# Designing a minibinder against a GNAT acetyltransferase

How can a small helical protein complement a surface that mixes oily side chains with charged ones? This site, on a GNAT family acetyltransferase from Leucobacter komagatae, presents phenylalanines and leucines among acidic residues and arginines. A binder must cover nonpolar surface without stranding charges away from water.

Target sequence: MRLAREADVGAIFAVRLAVRENVLTMAELARLGVTPESFRELIRASADTWVAERDGIVVGFGSVDREEGSVFALFVDPGSSGLGIGDAILSRLEASLFADCETIWLETGAESGAAQFYARRGWRVTVALADGDVRMEKSRSASVGGPGASRR

Starting binder, 70 residues: SDEGLTPEEREEARLRRKVQINLLGPTPDMPSHHKRIIAKWLRNQIAAAERSGAPQEDIDFLRETLGRVQ

Here is the predicted structure of the unmutated complex.
Amino acid sequence: MRLAREADVGAIFAVRLAVRENVLTMAELARLGVTPESFRELIRASADTWVAERDGIVVGFGSVDREEGSVFALFVDPGSSGLGIGDAILSRLEASLFADCETIWLETGAESGAAQFYARRGWRVTVALADGDVRMEKSRSASVGGPGASRR
Amino acid sequence: SDEGLTPEEREEARLRRKVQINLLGPTPDMPSHHKRIIAKWLRNQIAAAERSGAPQEDIDFLRETLGRVQ
């Protein structure tokens, strides 16, 4: 696990496109100001996006919003599913957020596989949202190990 | 660095970042909160384009895009 670099932008695009069918063309995205260069600028401006590599190939990425304390994005190439890559990404995003936040949050579909994935990782539903989503939260104290953490 | 930005400018930068991540590959069945974020940003862009007197072609594109991601 490592922070995304500008050189990762092509691979991040490839992972995101492999997950879902595109609705917008690259030309349409460019008209909205979404381009490889605008994404490189985002990577330069913040340490908020992390990549997972397998055999030197980027196979997943995730992103946080540090100001609000949230996990915003987590994507894994479908060809690499079931390898614990999602777990590794989430663990890094949690560690990054817990450096500055006591409680972190995300929103996801209440009946989704993502909600079950987060629940198995110690996230709790705290708010039911109107459109079939939930807010889930995790606290720094819940993520800390047992009594031997500082003295063992 | 976004130091020295007003709270409003910081919120726009945060929203734009989330839009960029989601618009790399928007889908009809993306999670509802991603759709809400993209739609909010597009509505803000439409409002700004209307206030500035942008070409109708550009406003129409934004409105069409909003319809495709909701």

Every structure and outcome here is computed, not measured. Each mutant is compared with the parent sequence, meaning the best design so far.

## 1. K18V

Problem: What does K18V do in the binder's first helix?

Solution: It is predicted to be neutral, and the parent stays. Lys18 forms salt bridges with target Asp65 and Glu68 and touches target Phe72. Valine keeps only the Phe72 contact, suggesting that these bridges are dispensable.

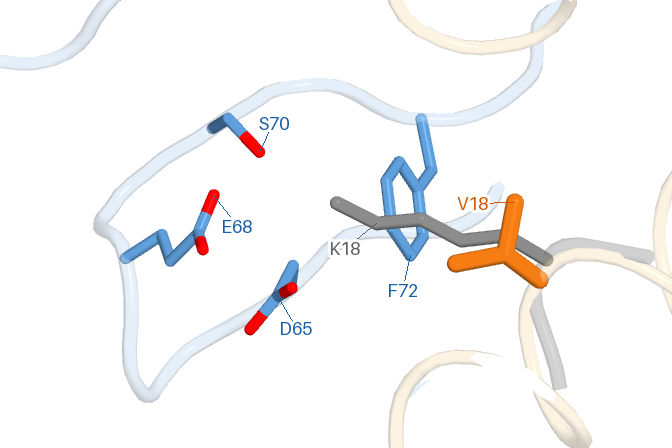
K18V near target Asp65, Glu68 and Phe72, with the old side chain gray, the new one orange and target residues blue. In every panel, a dashed line is a polar contact in that particular model; some don't hold up in repeat predictions, and the text doesn't count them.

## 2. K18Q and T27E

Problem: How does K18Q fare with T27E, in the loop after helix 1?

Solution: Predicted affinity falls sharply, and the mutant is dropped. It has no reliable placement on the target. Since valine is tolerated at 18, losing lysine's charge is an unlikely sole cause. Thr27 grazes target Arg16 and Glu21, so glutamate might repel the latter, but neither replacement is isolated.

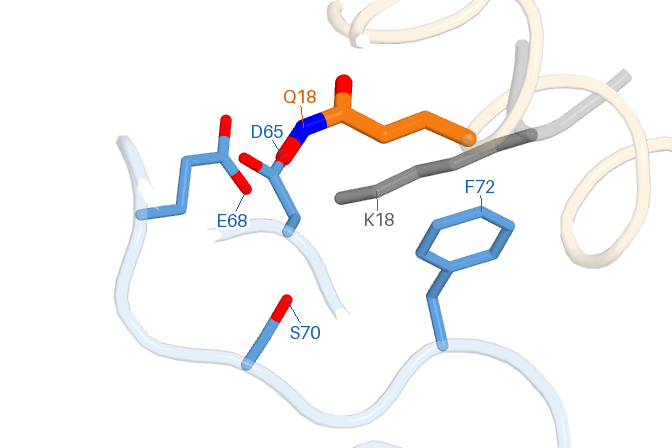
K18Q beside target Asp65, Glu68 and Phe72.

## 3. R10I and L24A

Problem: What follows from R10I and L24A, both in helix 1?

Solution: The mutant is predicted to bind more weakly and is discarded. Ile10 loses arginine's salt bridge to target Glu67. Ala24 touches target Asn22 instead of the Phe13 and Phe39 rings that leucine reaches. Either loss could matter.

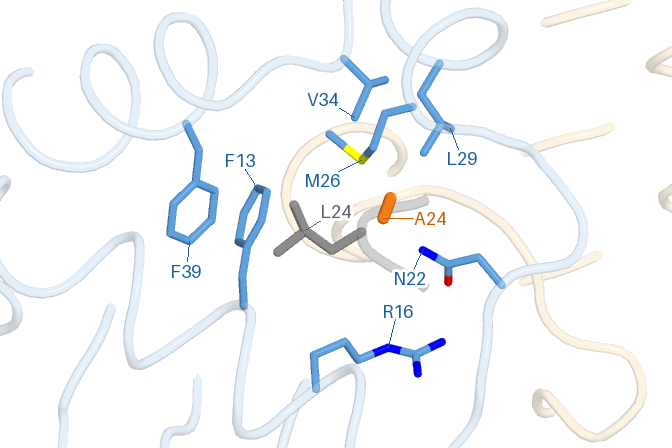
L24A among target Phe13, Asn22 and Phe39.

## 4. F61K and R68K

Problem: What happens when helix 3 receives F61K and R68K?

Solution: The pair is predicted to destabilize the complex greatly and is not kept. In the parent, binder Phe61 lies against target Glu28, Arg31 and Leu32, while Arg68 pairs with target Glu28 and hydrogen-bonds to the target's Val23 backbone. Lysine offers neither a flat ring nor arginine's branched bonding group, but the mutant's placement is too uncertain to show what is lost.

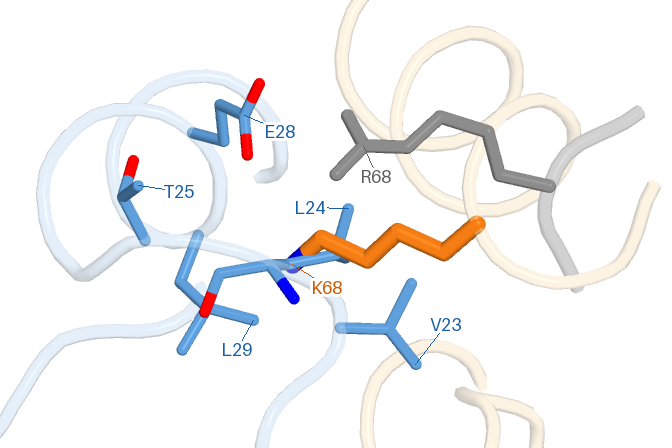
R68K, overlaid on the parent's pose, near target Val23 and Glu28.

## 5. G25N and L42I

Problem: How do G25N in helix 1 and L42I in helix 2 affect binding?

Solution: Predicted affinity is about unchanged, so the parent remains. Gly25 makes a backbone hydrogen bond to target Arg16, whereas asparagine only brushes target Arg16 and Phe75. Binder residue 42 gives up a marginal contact with target Leu32. Position 25 apparently has room for a side chain.

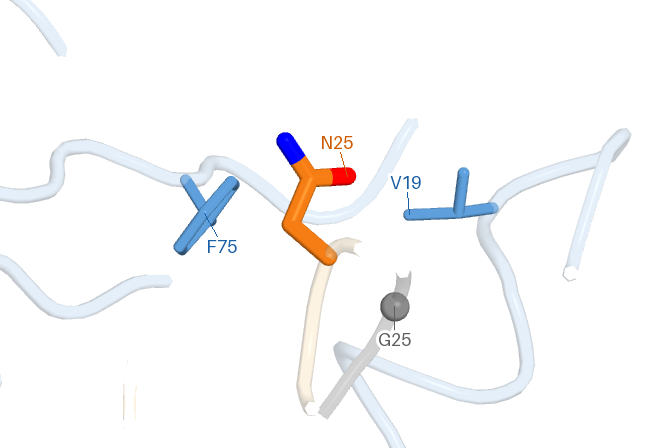
G25N near target Val19 and Phe75, with the parent overlaid on the mutant's pose.

## 6. L23V

Problem: What is the effect of L23V in helix 1?

Solution: It is predicted to be deleterious and is rejected. Leu23 touches target Val34, while the shorter valine meets target Leu29 instead. Reduced reach may be responsible, as may valine's lower preference for helices.

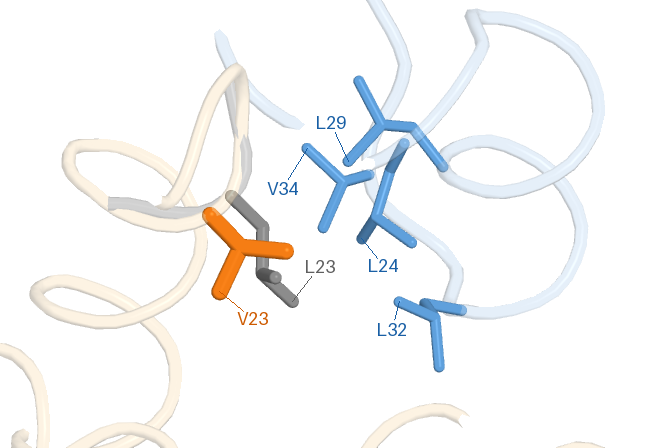
L23V among target Leu29, Leu32 and Val34.

## 7. F61L

Problem: How does the binder respond to F61L in helix 3?

Solution: Predicted affinity drops steeply, and the parent stands. The mutant cannot be placed with confidence. Leucine is nonpolar too, so the ring's size and flat shape probably matter against target Glu28, Arg31 and Leu32.

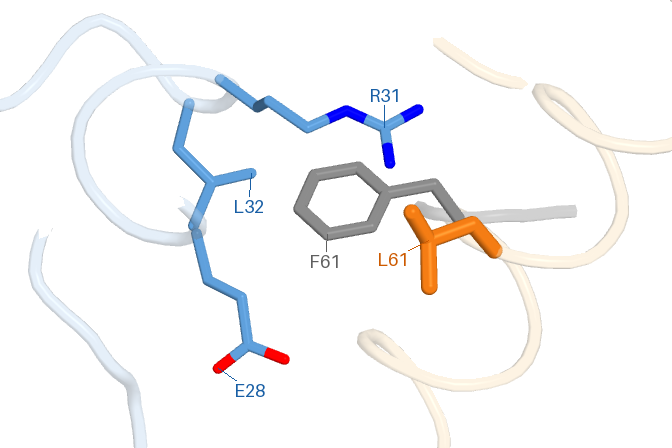
F61L, overlaid on the parent's pose, beside target Glu28, Arg31 and Leu32.

## 8. L24G

Problem: What does L24G do in helix 1?

Solution: This mutant is predicted to bind more weakly, with an uncertain placement, and is set aside. Glycine removes the side chain that meets target Phe13 and Phe39 and can also loosen a helix. As with alanine in mutant 3, a small residue seems to underfill this spot.

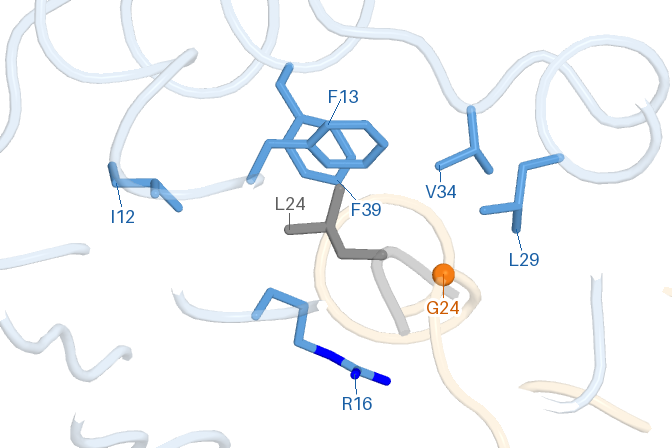
L24G near target Phe13 and Phe39.

## 9. R36S

Problem: What results from R36S in helix 2?

Solution: Predicted affinity falls, so arginine stays. Arg36 forms salt bridges with target Glu107 and Asp133, but serine makes no consistent contact. Binder Asn22, His34 and Ile37 also lose hold of target Phe72, suggesting that this arginine helps seat the region.

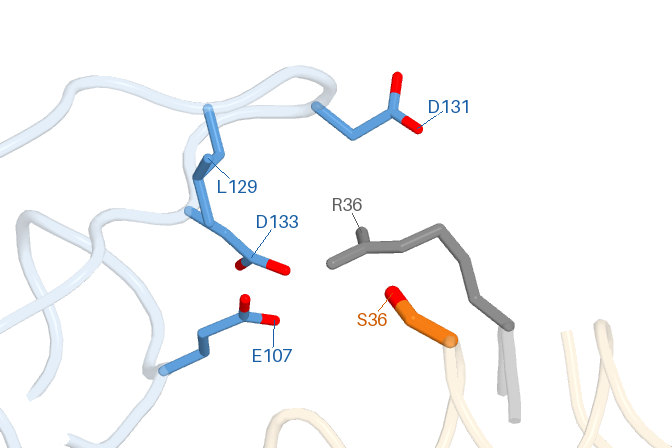
R36S near target Glu107 and Asp133.

## 10. R16W

Problem: How does R16W in the binder's first helix fare?

Solution: It is predicted to be beneficial, and the mutant becomes the parent. Binder Arg16 only skims target Leu32, whereas tryptophan rests against target Gly33 and Val34. Its broad ring plausibly covers surface that arginine leaves exposed.

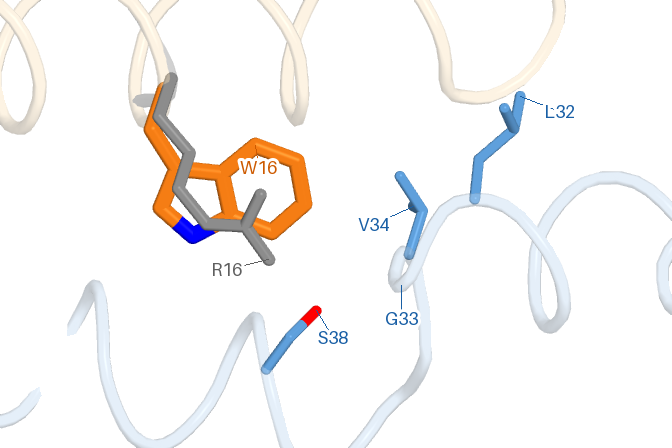
R16W beside target Leu32, Gly33 and Val34.

## 11. F61L

Problem: What does F61L do in the parent carrying Trp16?

Solution: It is again predicted to be strongly deleterious and is dropped. No dependable binding arrangement emerges. Trp16 apparently cannot compensate for removing the ring from target Glu28, Arg31 and Leu32.

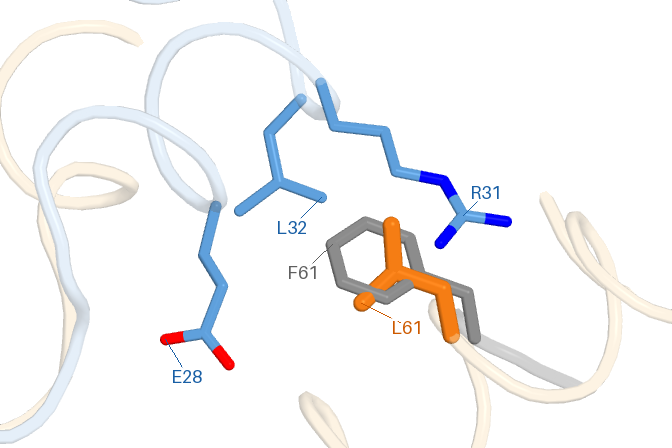
F61L, overlaid on the parent's pose, near target Glu28, Arg31 and Leu32.

## 12. P26M

Problem: What is the effect of P26M in the loop after helix 1?

Solution: The mutant is predicted to bind more tightly and is the new parent. Methionine preserves proline's contact with target Leu24 and the backbone hydrogen bond with target Val23, and it adds nonpolar contact with Val23. Its longer, flexible side chain probably covers this target loop better.

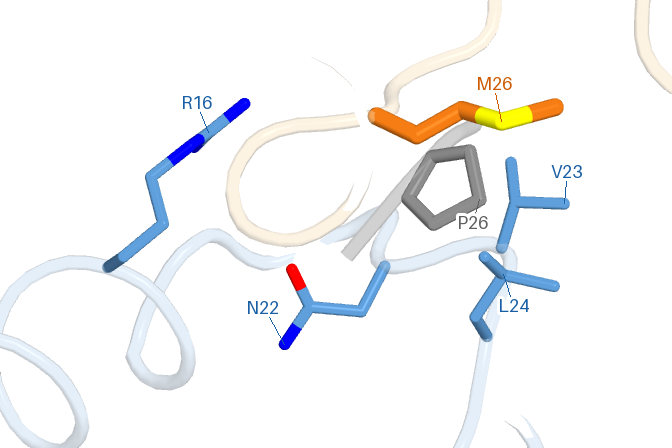
P26M beside target Val23 and Leu24.

## 13. R14K and L24A

Problem: What follows from combining R14K and L24A in helix 1?

Solution: Predicted affinity falls sharply, and neither is kept. In this parent, Arg14 forms salt bridges with target Asp65, Glu67 and Glu68, which lysine fails to maintain. Binder Leu24 touches target Phe13, Arg16, Leu17 and Phe39, while alanine retains only Phe13. Shrinking residue 24 fits the earlier losses, but its share here is unknown.

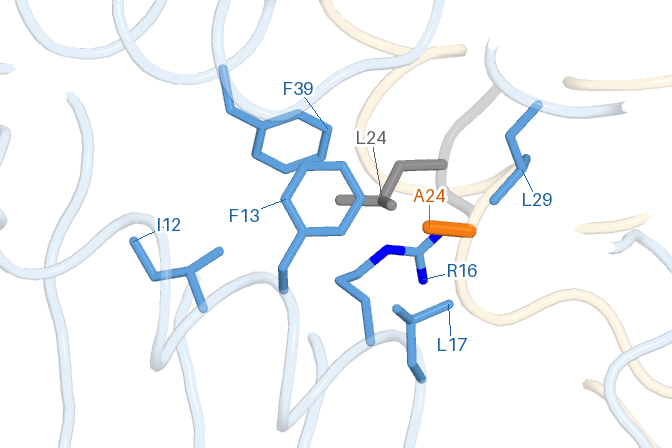
L24A among target Phe13, Arg16, Leu17 and Phe39.

## 14. R17A

Problem: How does R17A in helix 1 affect the complex?

Solution: The replacement is predicted to be neutral and is not adopted. Arg17 pairs with target Asp48 and hydrogen-bonds to target Ser63 and the Val64 backbone. Alanine keeps only the contact with target Leu42. The polar bonds may barely repay the cost of shedding water.

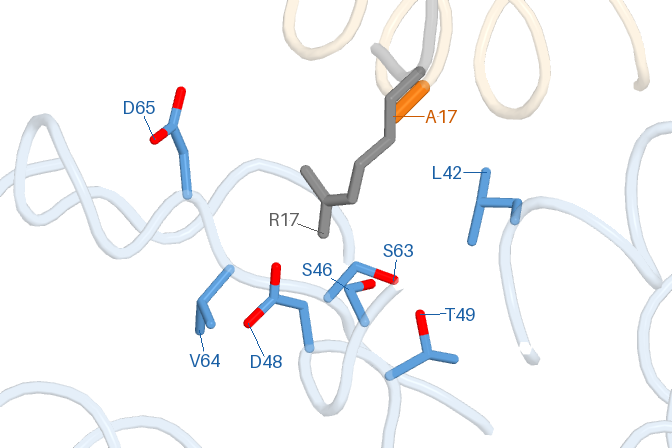
R17A near target Leu42, Asp48, Ser63 and Val64.

## 15. N22A and G25F

Problem: What happens with N22A and G25F in helix 1?

Solution: Together they are predicted to stabilize the complex, and both enter the parent. Ala22 has less contact with target Phe72 than asparagine does. Phe25 nestles among target Ile12, Val15, Arg16, Phe61 and Phe75, and the backbone hydrogen bond to Arg16 now comes from binder Leu24. Filling this largely nonpolar pocket is a plausible cause, though neither replacement is tested alone.

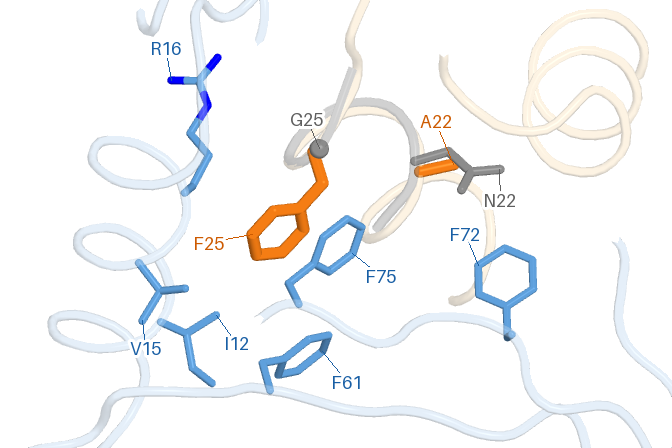
G25F and N22A with target Ile12, Val15, Arg16, Phe61, Phe72 and Phe75.

## 16. F25Y

Problem: What does F25Y do at the end of helix 1?

Solution: Predicted affinity holds about level, so phenylalanine remains. Tyrosine still touches target Arg16, Phe61 and Phe75, but trades nonpolar contact with target Ile12 and Val15 for a hydrogen bond to the Ile12 backbone. These changes may roughly cancel.

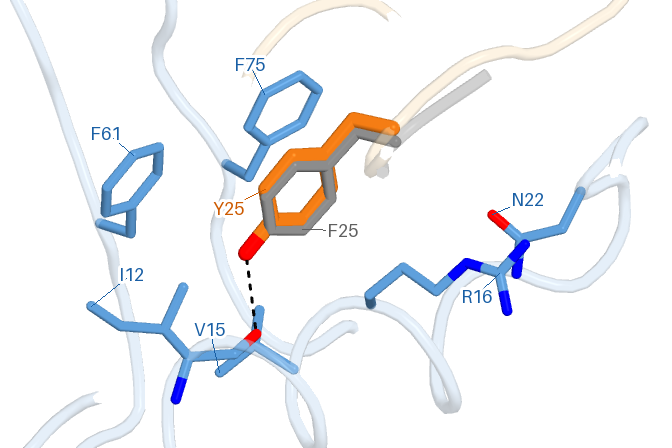
F25Y among target Ile12, Val15, Arg16, Phe61 and Phe75.

## What this target wants

The best design is mutant 15, carrying R16W, N22A, G25F and P26M. It is predicted to bind far more tightly than the starting binder, with a confidently modelled interface.

Final sequence: SDEGLTPEEREEARLWRKVQIALLFMTPDMPSHHKRIIAKWLRNQIAAAERSGAPQEDIDFLRETLGRVQ

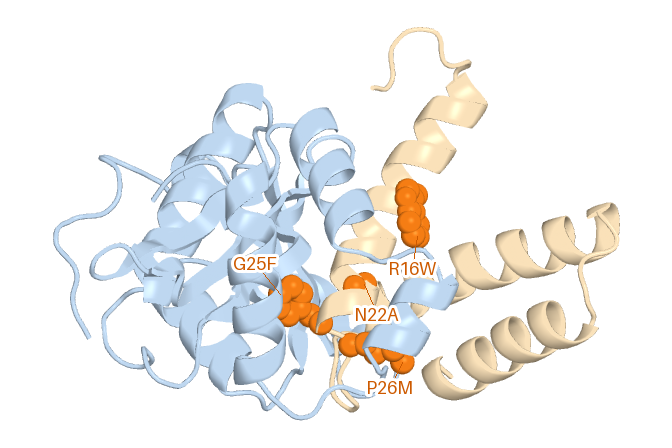
The final complex, with the target pale blue, the binder pale orange and side chains that differ from the start as orange spheres.

The predictions favor substantial nonpolar side chains on helix 1 and the following loop. Binder Trp16 covers target Gly33 and Val34, binder Leu23 meets target Leu32 and Val34, and binder Leu24 reaches target Phe13 and Phe39. Binder Met26 lies along target Val23 and Leu24. At binder position 25, phenylalanine or tyrosine fits beside target Phe61 and Phe75, though its benefit is seen only together with Ala22.

On the other helices, the predictions favor keeping binder Phe61 against target Glu28, Arg31 and Leu32, and binder Arg36 paired with target Glu107. The salt bridges of binder Lys18 and Arg17 each appear optional, while the individual roles of binder Arg10, Arg14 and Arg68 remain unresolved. The changes to avoid, by these predictions, are shrinking binder residues 23 or 24, removing the ring at 61, and trading the long, positive side chain at 36 for a short neutral one.